Our target was an archaeal TrmB N-terminal domain-containing transcription regulator.

Target sequence: MLCTIYNLNPVDLEIFYQLAGGRTAGLDELASAVKRDRSTVHRSLQKLVGGGLGYKEVKSLKEGGYYHVYGATELSTIRKQAEQRVKDLTTSLEKMLHNFESDVRKHCCT

Starting minibinder: NLLEEVEKEKEQYKRAKRILESAAERAKSNEKIKRLVREFIKKIEEQMAELDFLIQIAAIIDKAEKKQN

The two are predicted to dock like this:
């Protein structure tokens, strides 16, 4: 499970492309479109949303209640978020190496 | 170019991992330093998984930008 959070498989990409171009769709509609069971599609949508490739919206029913639709994040937004994450990972590596050097000095010199 | 930036950062993470592994090898008798190395390598490996995902995202963006040209 942990090792799949950061990997897009062919089903994930198919769902992303179904939503590309501004279309939104519900879980059942998407499951029908890609011919997969509901739980598989829901897992892929959670991965797309968590990775910044998709978004979730709440819609109101005329008779009351709510349902969810999903869409694809705009390409420019995906790019901006990815660029920021790379910057954060660069800073994180620099910080990790600094902390490692500091911790080694503590164990060697005290 | 995002793909180039992500790949470059992944190489920096790989280099850092190799430096830490070398440090553990040189400190064979010091179990405290070996444990410290394992902790930092674990965090590096977790963030390398994020970089692998960003490579996939960068490839999607690159393909889309080429199609517009």
């Amino acid at each position: 499970m942990l090792c799949t959070i950061y990997n897009l498989n062919p089903v994930d990409l198919e769902i992303f492309y179904q939503l590309a171009g501004g279309r939104t769709a519900g879980l059942d509609e998407l499951a029908s479109a890609v011919k997969r069971d509901r739980s598989t599609v829901h897992r892929s949508l959670q991965k797309l949303v968590g990775g910044g490739l998709g978004y979730k919206e709440v819609k109101s029913l005329k008779e009351g209640g709510y349902y969810h639709v999903y869409g694809a994040t705009e390409l420019s937004t995906i790019r901006k978020q990815a660029e920021q994450r790379v910057k954060d990972l660069t800073t994180s590596l620099e910080k990790m190496l600094h902390n490692f050097e500091s911790d080694v000095r503590k164990h060697c010199c005290t | 170019n995002l793909l180039e930036e992500v790949e470059k950062e992944k190489e920096q993470y790989k280099r850092a991992k190799r430096i830490l592994e070398s440090a553990a090898e040189r400190a064979k008798s010091n179990e405290k330093i070996k444990r410290l190395v394992r902790e930092f390598i674990k965090k590096i490996e977790e963030q390398m998984a994020e970089l692998d995902f960003l490579i996939q995202i960068a490839a999607i963006i690159d393909k889309a930008e080429k199609k517009q040209n």

Every structure and every shift in binding here was predicted by computation, and none was checked by experiment.

## Mutant 1

We began with Y13→E + I61→Y. The binder's Y13 lay against the target's L89, L93 and M96, hydrogen bonding to the L89 backbone, while I61 touched target I78 and R79.

Judged against the parent, our best design so far, the predicted hold was looser. E13 kept only L93, Y61 traded I78 for target L75, and binder E65 lost its salt bridge to R79. Charge on a hydrophobic patch or crowding by the new ring could have been responsible.

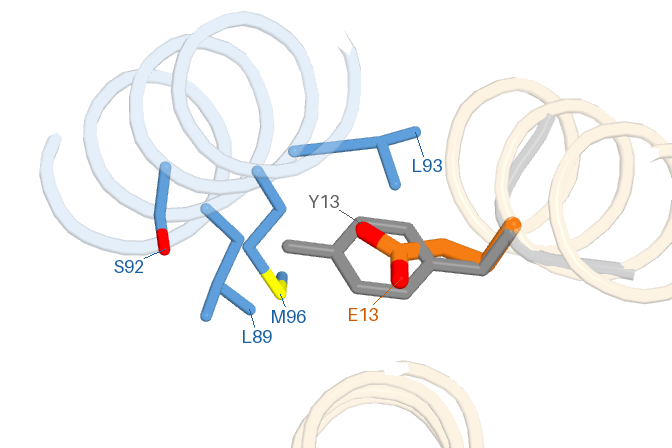
Y13→E beside target L89, L93 and M96, with the old side chain gray, the new one orange and target residues blue. Throughout, dashed lines are the polar contacts of just the one model drawn; the discussion ignores those that don't recur across predictions.

## Mutant 2

Next came E5→I + F40→W. E5 grazed the target's V86, and F40 rested on its M96, N99 and F100.

The computed effect on binding was neutral, so the parent stayed. I5 settled against V86 and W40 kept the same partners, suggesting that a larger ring had little to add.

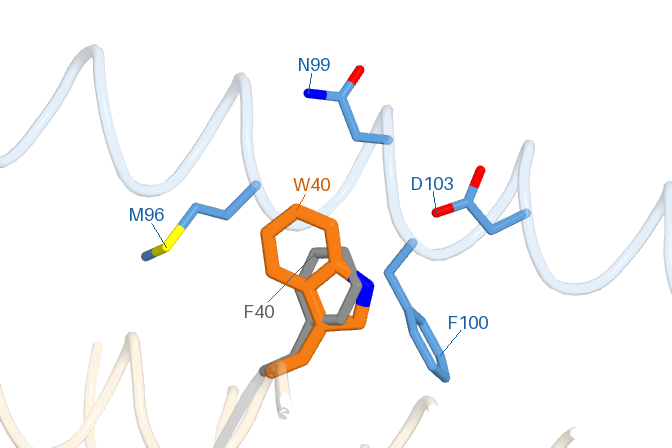
F40→W with target M96, N99, F100 and D103.

## Mutant 3

Y13→F + F40→N changed two aromatic residues that both touched the target's M96.

Predicted affinity stayed near the parent's. F13 retained target L89 and L93 but lost M96 and the backbone hydrogen bond, while N40 kept only M96. Apparently neither that bond nor the ring at 40 was essential.

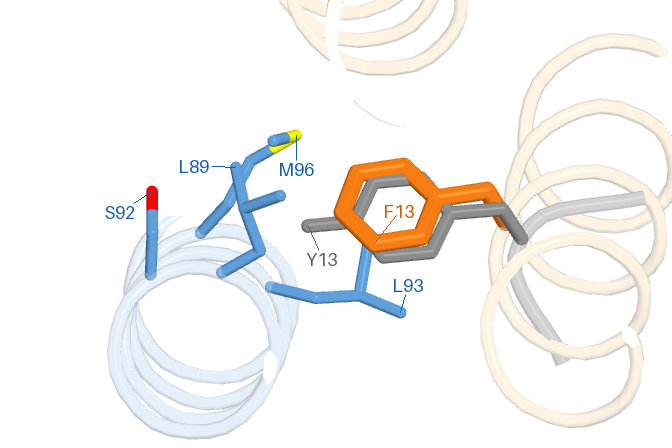
Y13→F with target L89, S92, L93 and M96.

## Mutant 4

In V6→Y + E9→Q, the valine had brushed target V86, and the glutamate had hydrogen bonded to target T90.

As a binder, this mutant was predicted to be inferior to the parent. Y6 hydrogen bonded to the target backbone at A82 and E83, and Q9 kept T90, but binder L2, Y13 and A16 each lost packing. Perhaps the bulky tyrosine nudged the first helix away.

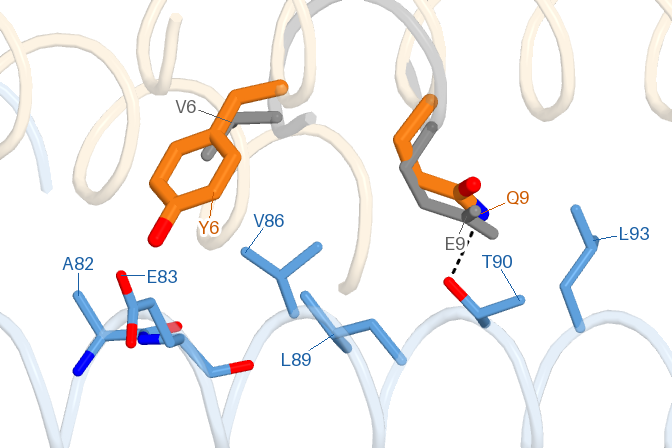
V6→Y + E9→Q with target A82, E83, V86 and T90.

## Mutant 5

K32→E + I60→M took us to opposite ends of the second helix, where K32 touched target H107 and I60 touched target L13 and F16.

Modelled binding increased, and this mutant became the parent. M60 added target Y17 and L53, while E32 stayed on H107, now joined by binder L36. Flexible methionine plausibly filled the hydrophobic patch better, though the charge reversal may also have helped.

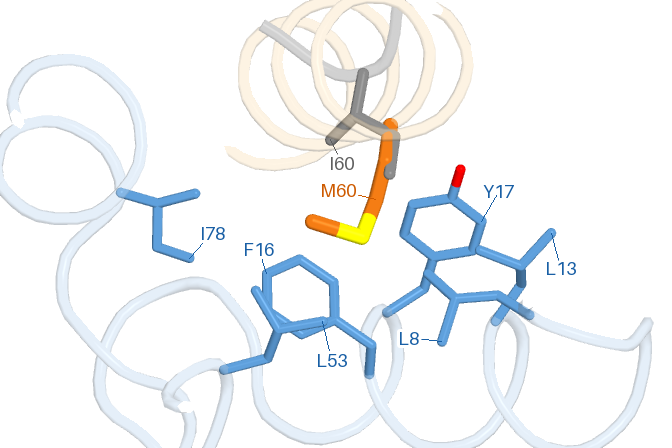
I60→M with target L13, F16, Y17 and L53.

## Mutant 6

A64→S + E65→I replaced an alanine nestled against target Y17 and L75 and a glutamate paired with target R79.

Compared with the new parent, the expected grip weakened. S64 lost Y17, and I65 only skimmed L75 and R79. The likely costs were the missing salt bridge, a hydroxyl in hydrophobic surroundings, or both.

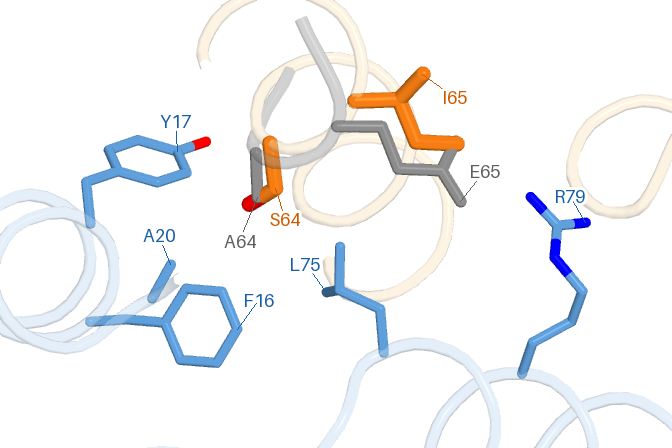
A64→S + E65→I with target Y17, L75 and R79.

## Mutant 7

L2→I + E9→R brought us back to the first helix. L2 sat on target A82 and E83, and E9 bonded to target T90.

The predicted effect was strongly unfavorable. Both replacements kept their partners, yet binder Y13 lost target M96, and binder A16 lost target L93 and L97. The long, positive arginine or the branched isoleucine may have shifted the helix.

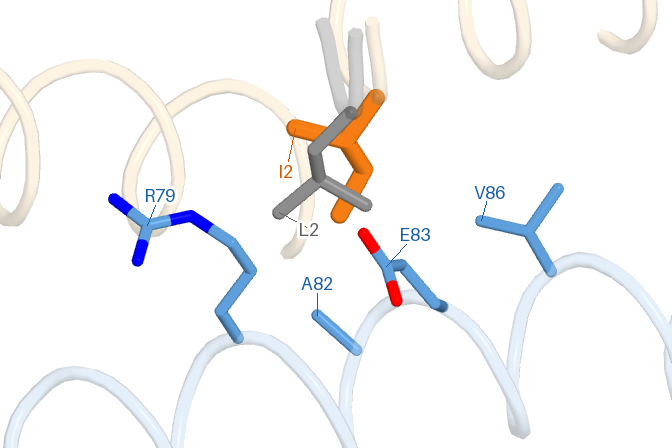
L2→I with target R79, A82, E83 and V86.

## Mutant 8

E9→M + I44→M altered the glutamate bonded to target T90 and an isoleucine touching target M96.

Computed affinity declined from the parent's. M9 touched T90 and target L93 without the hydrogen bond, and M44 stayed on M96. Binder Y13 and A16 lost some packing, so methionine may have reached L93 at its neighbors' expense.

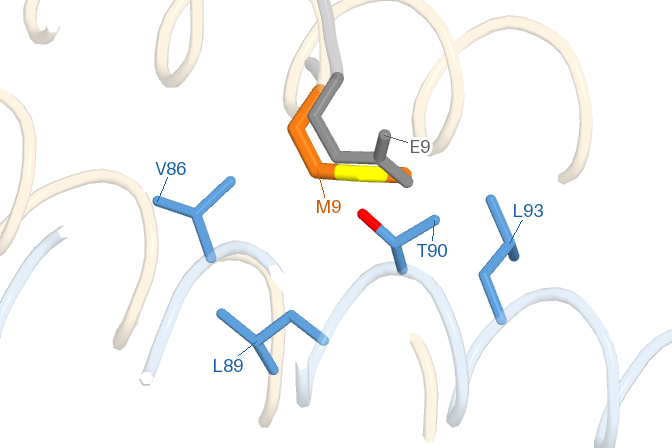
E9→M with target V86, L89, T90 and L93.

## Mutant 9

Then came N30→V + Q47→Y. N30, in the binder's loop, had no lasting target partner, whereas Q47 touched target L89 and hydrogen bonded to target S92.

The prediction put this binder far below the parent. V30 hardly reached target H107, and Y47 spread over L89, S92 and target M96 but lost the bond. The ring may have been too large, although valine could also have strained the loop.

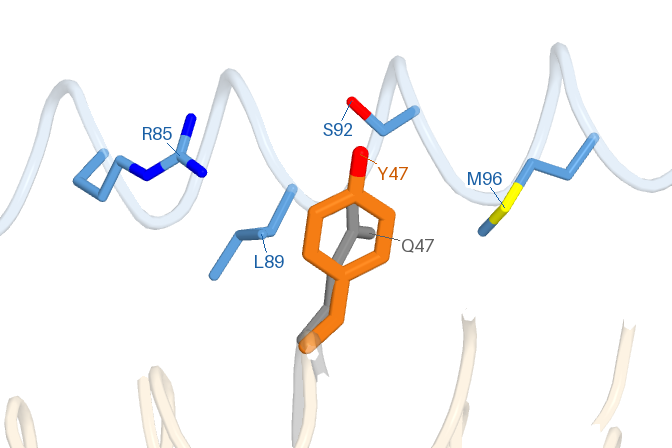
Q47→Y with target R85, L89, S92 and M96.

## Mutant 10

In Q56→Y + K63→Y, the glutamine had hydrogen bonded to the backbone of target L8, and the lysine had leaned on target Y17.

Predicted binding was essentially unchanged. Y56 lay against L8 and target L13, and Y63 kept Y17. Added packing perhaps offset the lost bond.

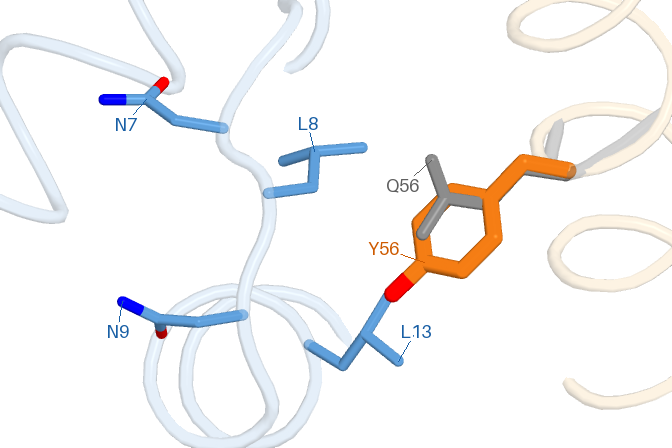
Q56→Y with target N7, L8, N9 and L13.

## Mutant 11

K43→R + I61→L exchanged a lysine on target M96 and an isoleucine on target I78 and R79.

The modelled hold was neither firmer nor looser than the parent's. Both positions kept their partners, and L61 added target L75. Preserving each side chain's character probably sufficed.

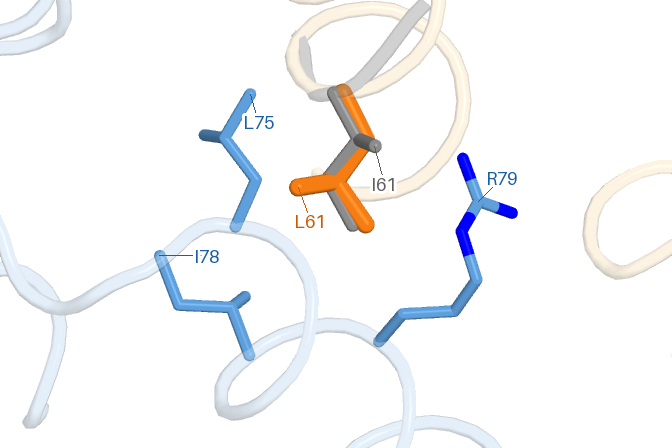
I61→L with target L75, I78 and R79.

## Mutant 12

Y13→F + I61→K revisited the tyrosine on target L89, L93 and M96 and the isoleucine on target I78 and R79.

The computed effect was severely unfavorable, and the binder could not be placed reliably enough to read contacts. Since F13 had been tolerated in mutant 3, suspicion fell on K61, which would put a positive charge beside R79.

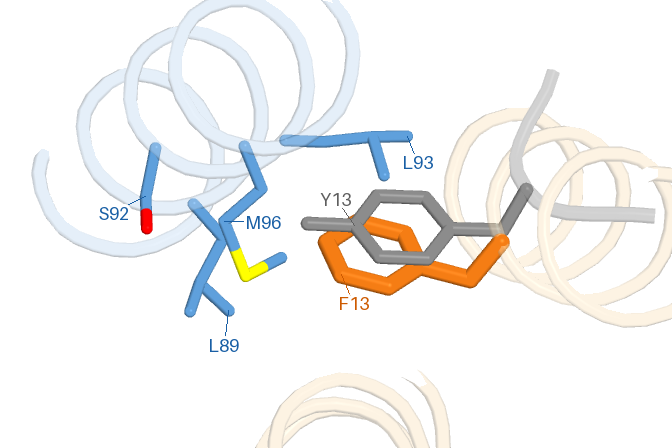
Y13→F with target L89, S92, L93 and M96.

## Mutant 13

E5→F + F40→D replaced a glutamate near the target's like-charged E83 and the ring on its M96, N99 and F100.

Expected affinity showed no real departure from the parent's. F5 met target E83, V86 and K87, while D40 kept only M96. A gain may have balanced a loss, or neither position mattered much.

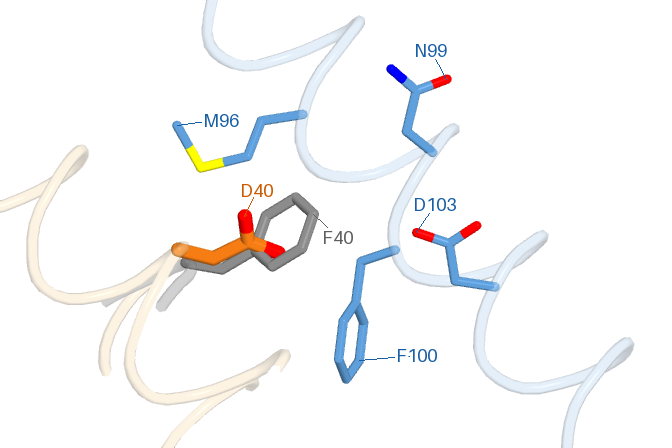
F40→D with target M96, N99, F100 and D103.

## Mutant 14

For L36→I + L54→I, the first leucine had touched target D103, V104 and H107, and the second target A82 and R85.

This binder was predicted to be on par with the parent. I36 added target F100, and I54 traded A82 for target V86. Either hydrophobic shape seemed to fit.

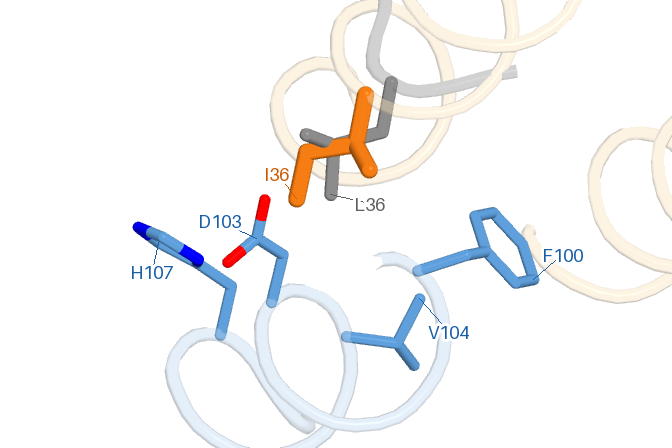
L36→I with target F100, D103, V104 and H107.

## Mutant 15

V37→R + Q47→S changed a valine against target F100 and the glutamine on target L89 and S92.

Computed binding decreased. R37 scarcely met F100, and S47 only grazed L89, with no bond to S92. Serine was probably too short, and charged arginine a poor partner for this hydrophobic patch.

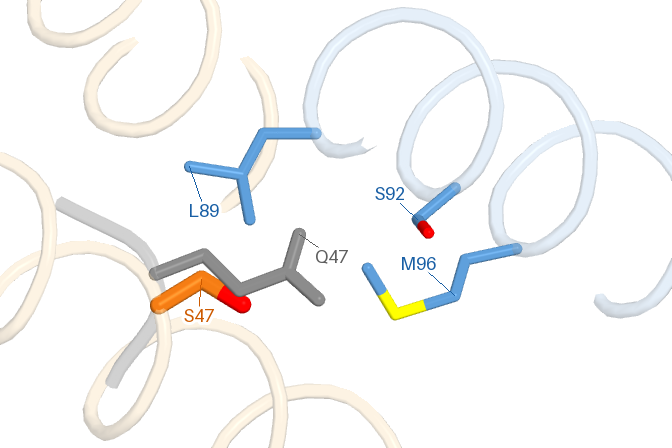
Q47→S with target L89, S92 and M96.

## Mutant 16

In L20→D + E65→D, the leucine had rested on target F100, and the glutamate had paired with target R79.

Against the parent, the predicted hold was far looser. D65 preserved the salt bridge and D20 remained by F100, but binder A16 lost target L93 and L97. Burying a carboxylate against F100 looked the likelier cause.

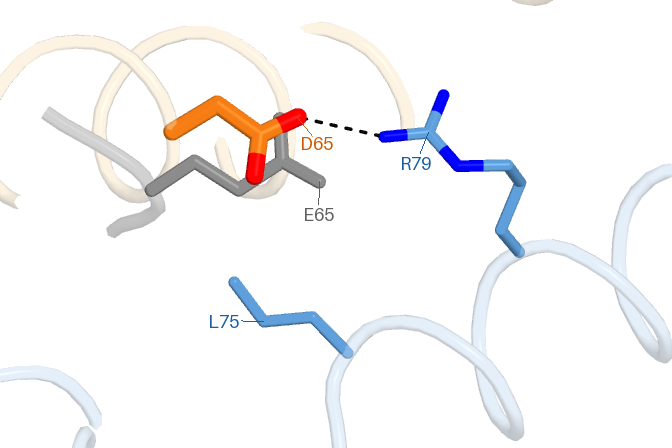
E65→D with target L75 and R79.

## Mutant 17

E32→N + A64→M altered the glutamate on target H107 and the alanine on target Y17 and L75.

The modelled effect was unfavorable. N32 kept H107, and M64 kept its partners and added target F16, so the contacts left the decline unexplained.

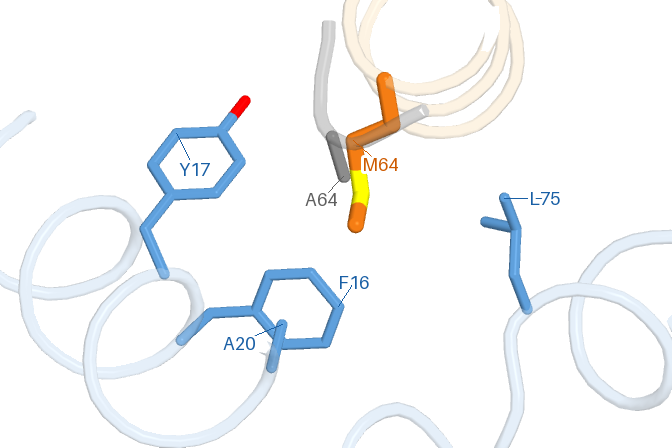
A64→M with target F16, Y17, A20 and L75.

## Mutant 18

E9→Q + F40→R returned to the glutamate bonded to target T90 and the ring on target M96, N99 and F100.

Predicted affinity roughly matched the parent's. Q9 kept its hydrogen bond, while R40 touched M96 and formed a salt bridge with target D103. Glutamine's apparent harmlessness here pointed back to V6→Y as the problem in mutant 4.

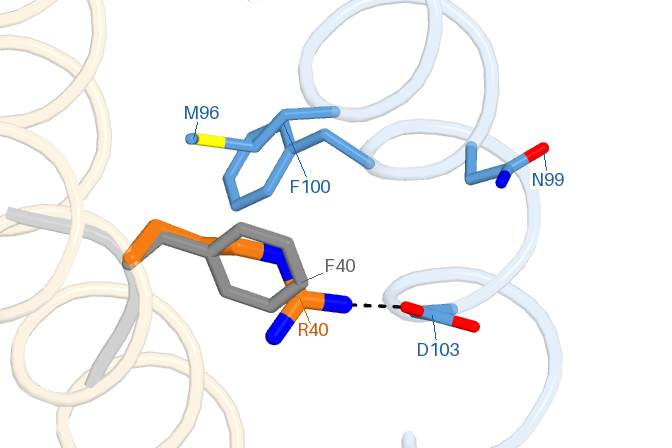
F40→R with target M96, N99, F100 and D103.

## Mutant 19

In F53→Y + K67→L, the phenylalanine had covered target I5, Y6 and L8, and the lysine had just brushed target Y17.

This binder was predicted to be superior to the parent, and both mutations were kept. Y53 retained Y6 and L8, and L67 settled onto Y17. Extra hydrophobic cover for Y17 was a plausible reason, though neither mutation was tried alone.

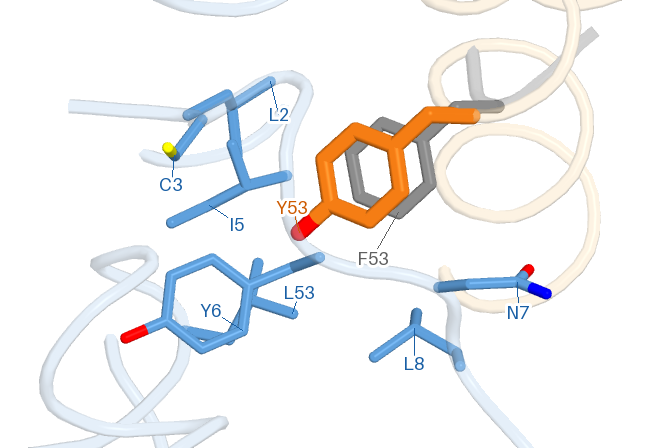
F53→Y with target I5, Y6, N7 and L8.

## What the predictions favored

That mutant was the best overall. Carrying K32→E + F53→Y + I60→M + K67→L, it was predicted to bind far better than the starting design.

Final sequence: NLLEEVEKEKEQYKRAKRILESAAERAKSNEEIKRLVREFIKKIEEQMAELDYLIQIAAMIDKAEKLQN

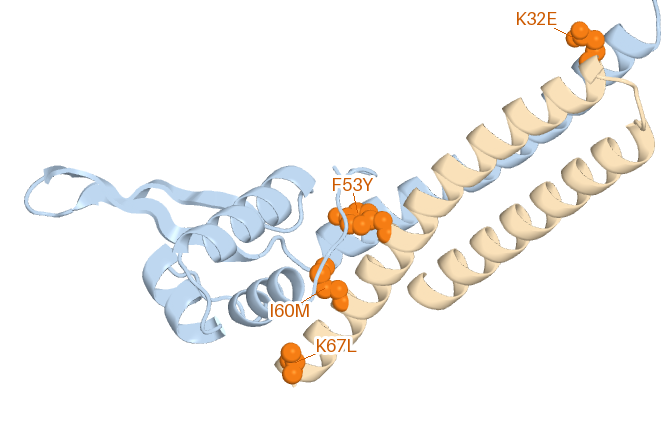
The final complex, with the target pale blue, the binder pale orange and side chains that differ from the start as orange spheres.

So what did this target want? The predictions favored hydrophobic cover around its L13, F16 and Y17, supplied by binder M60 and L67 with a small alanine at 64. They also favored aromatic rings at binder positions 13 and 53 and aliphatic side chains at 20, 36, 37, 54 and 61. Preferred polar contacts joined binder E9 or Q9 to target T90, binder Q47 to target S92, and an acid at 65 to target R79. Binder position 40 accepted very different residues despite its contacts.

The predictions argued against charge at binder positions 13, 20, 37 and 61, bulky rings at 6 and 47, and changes that lifted binder A16 off target L93 and L97. Because the mutations always came in pairs, each of these preferences remained an inference.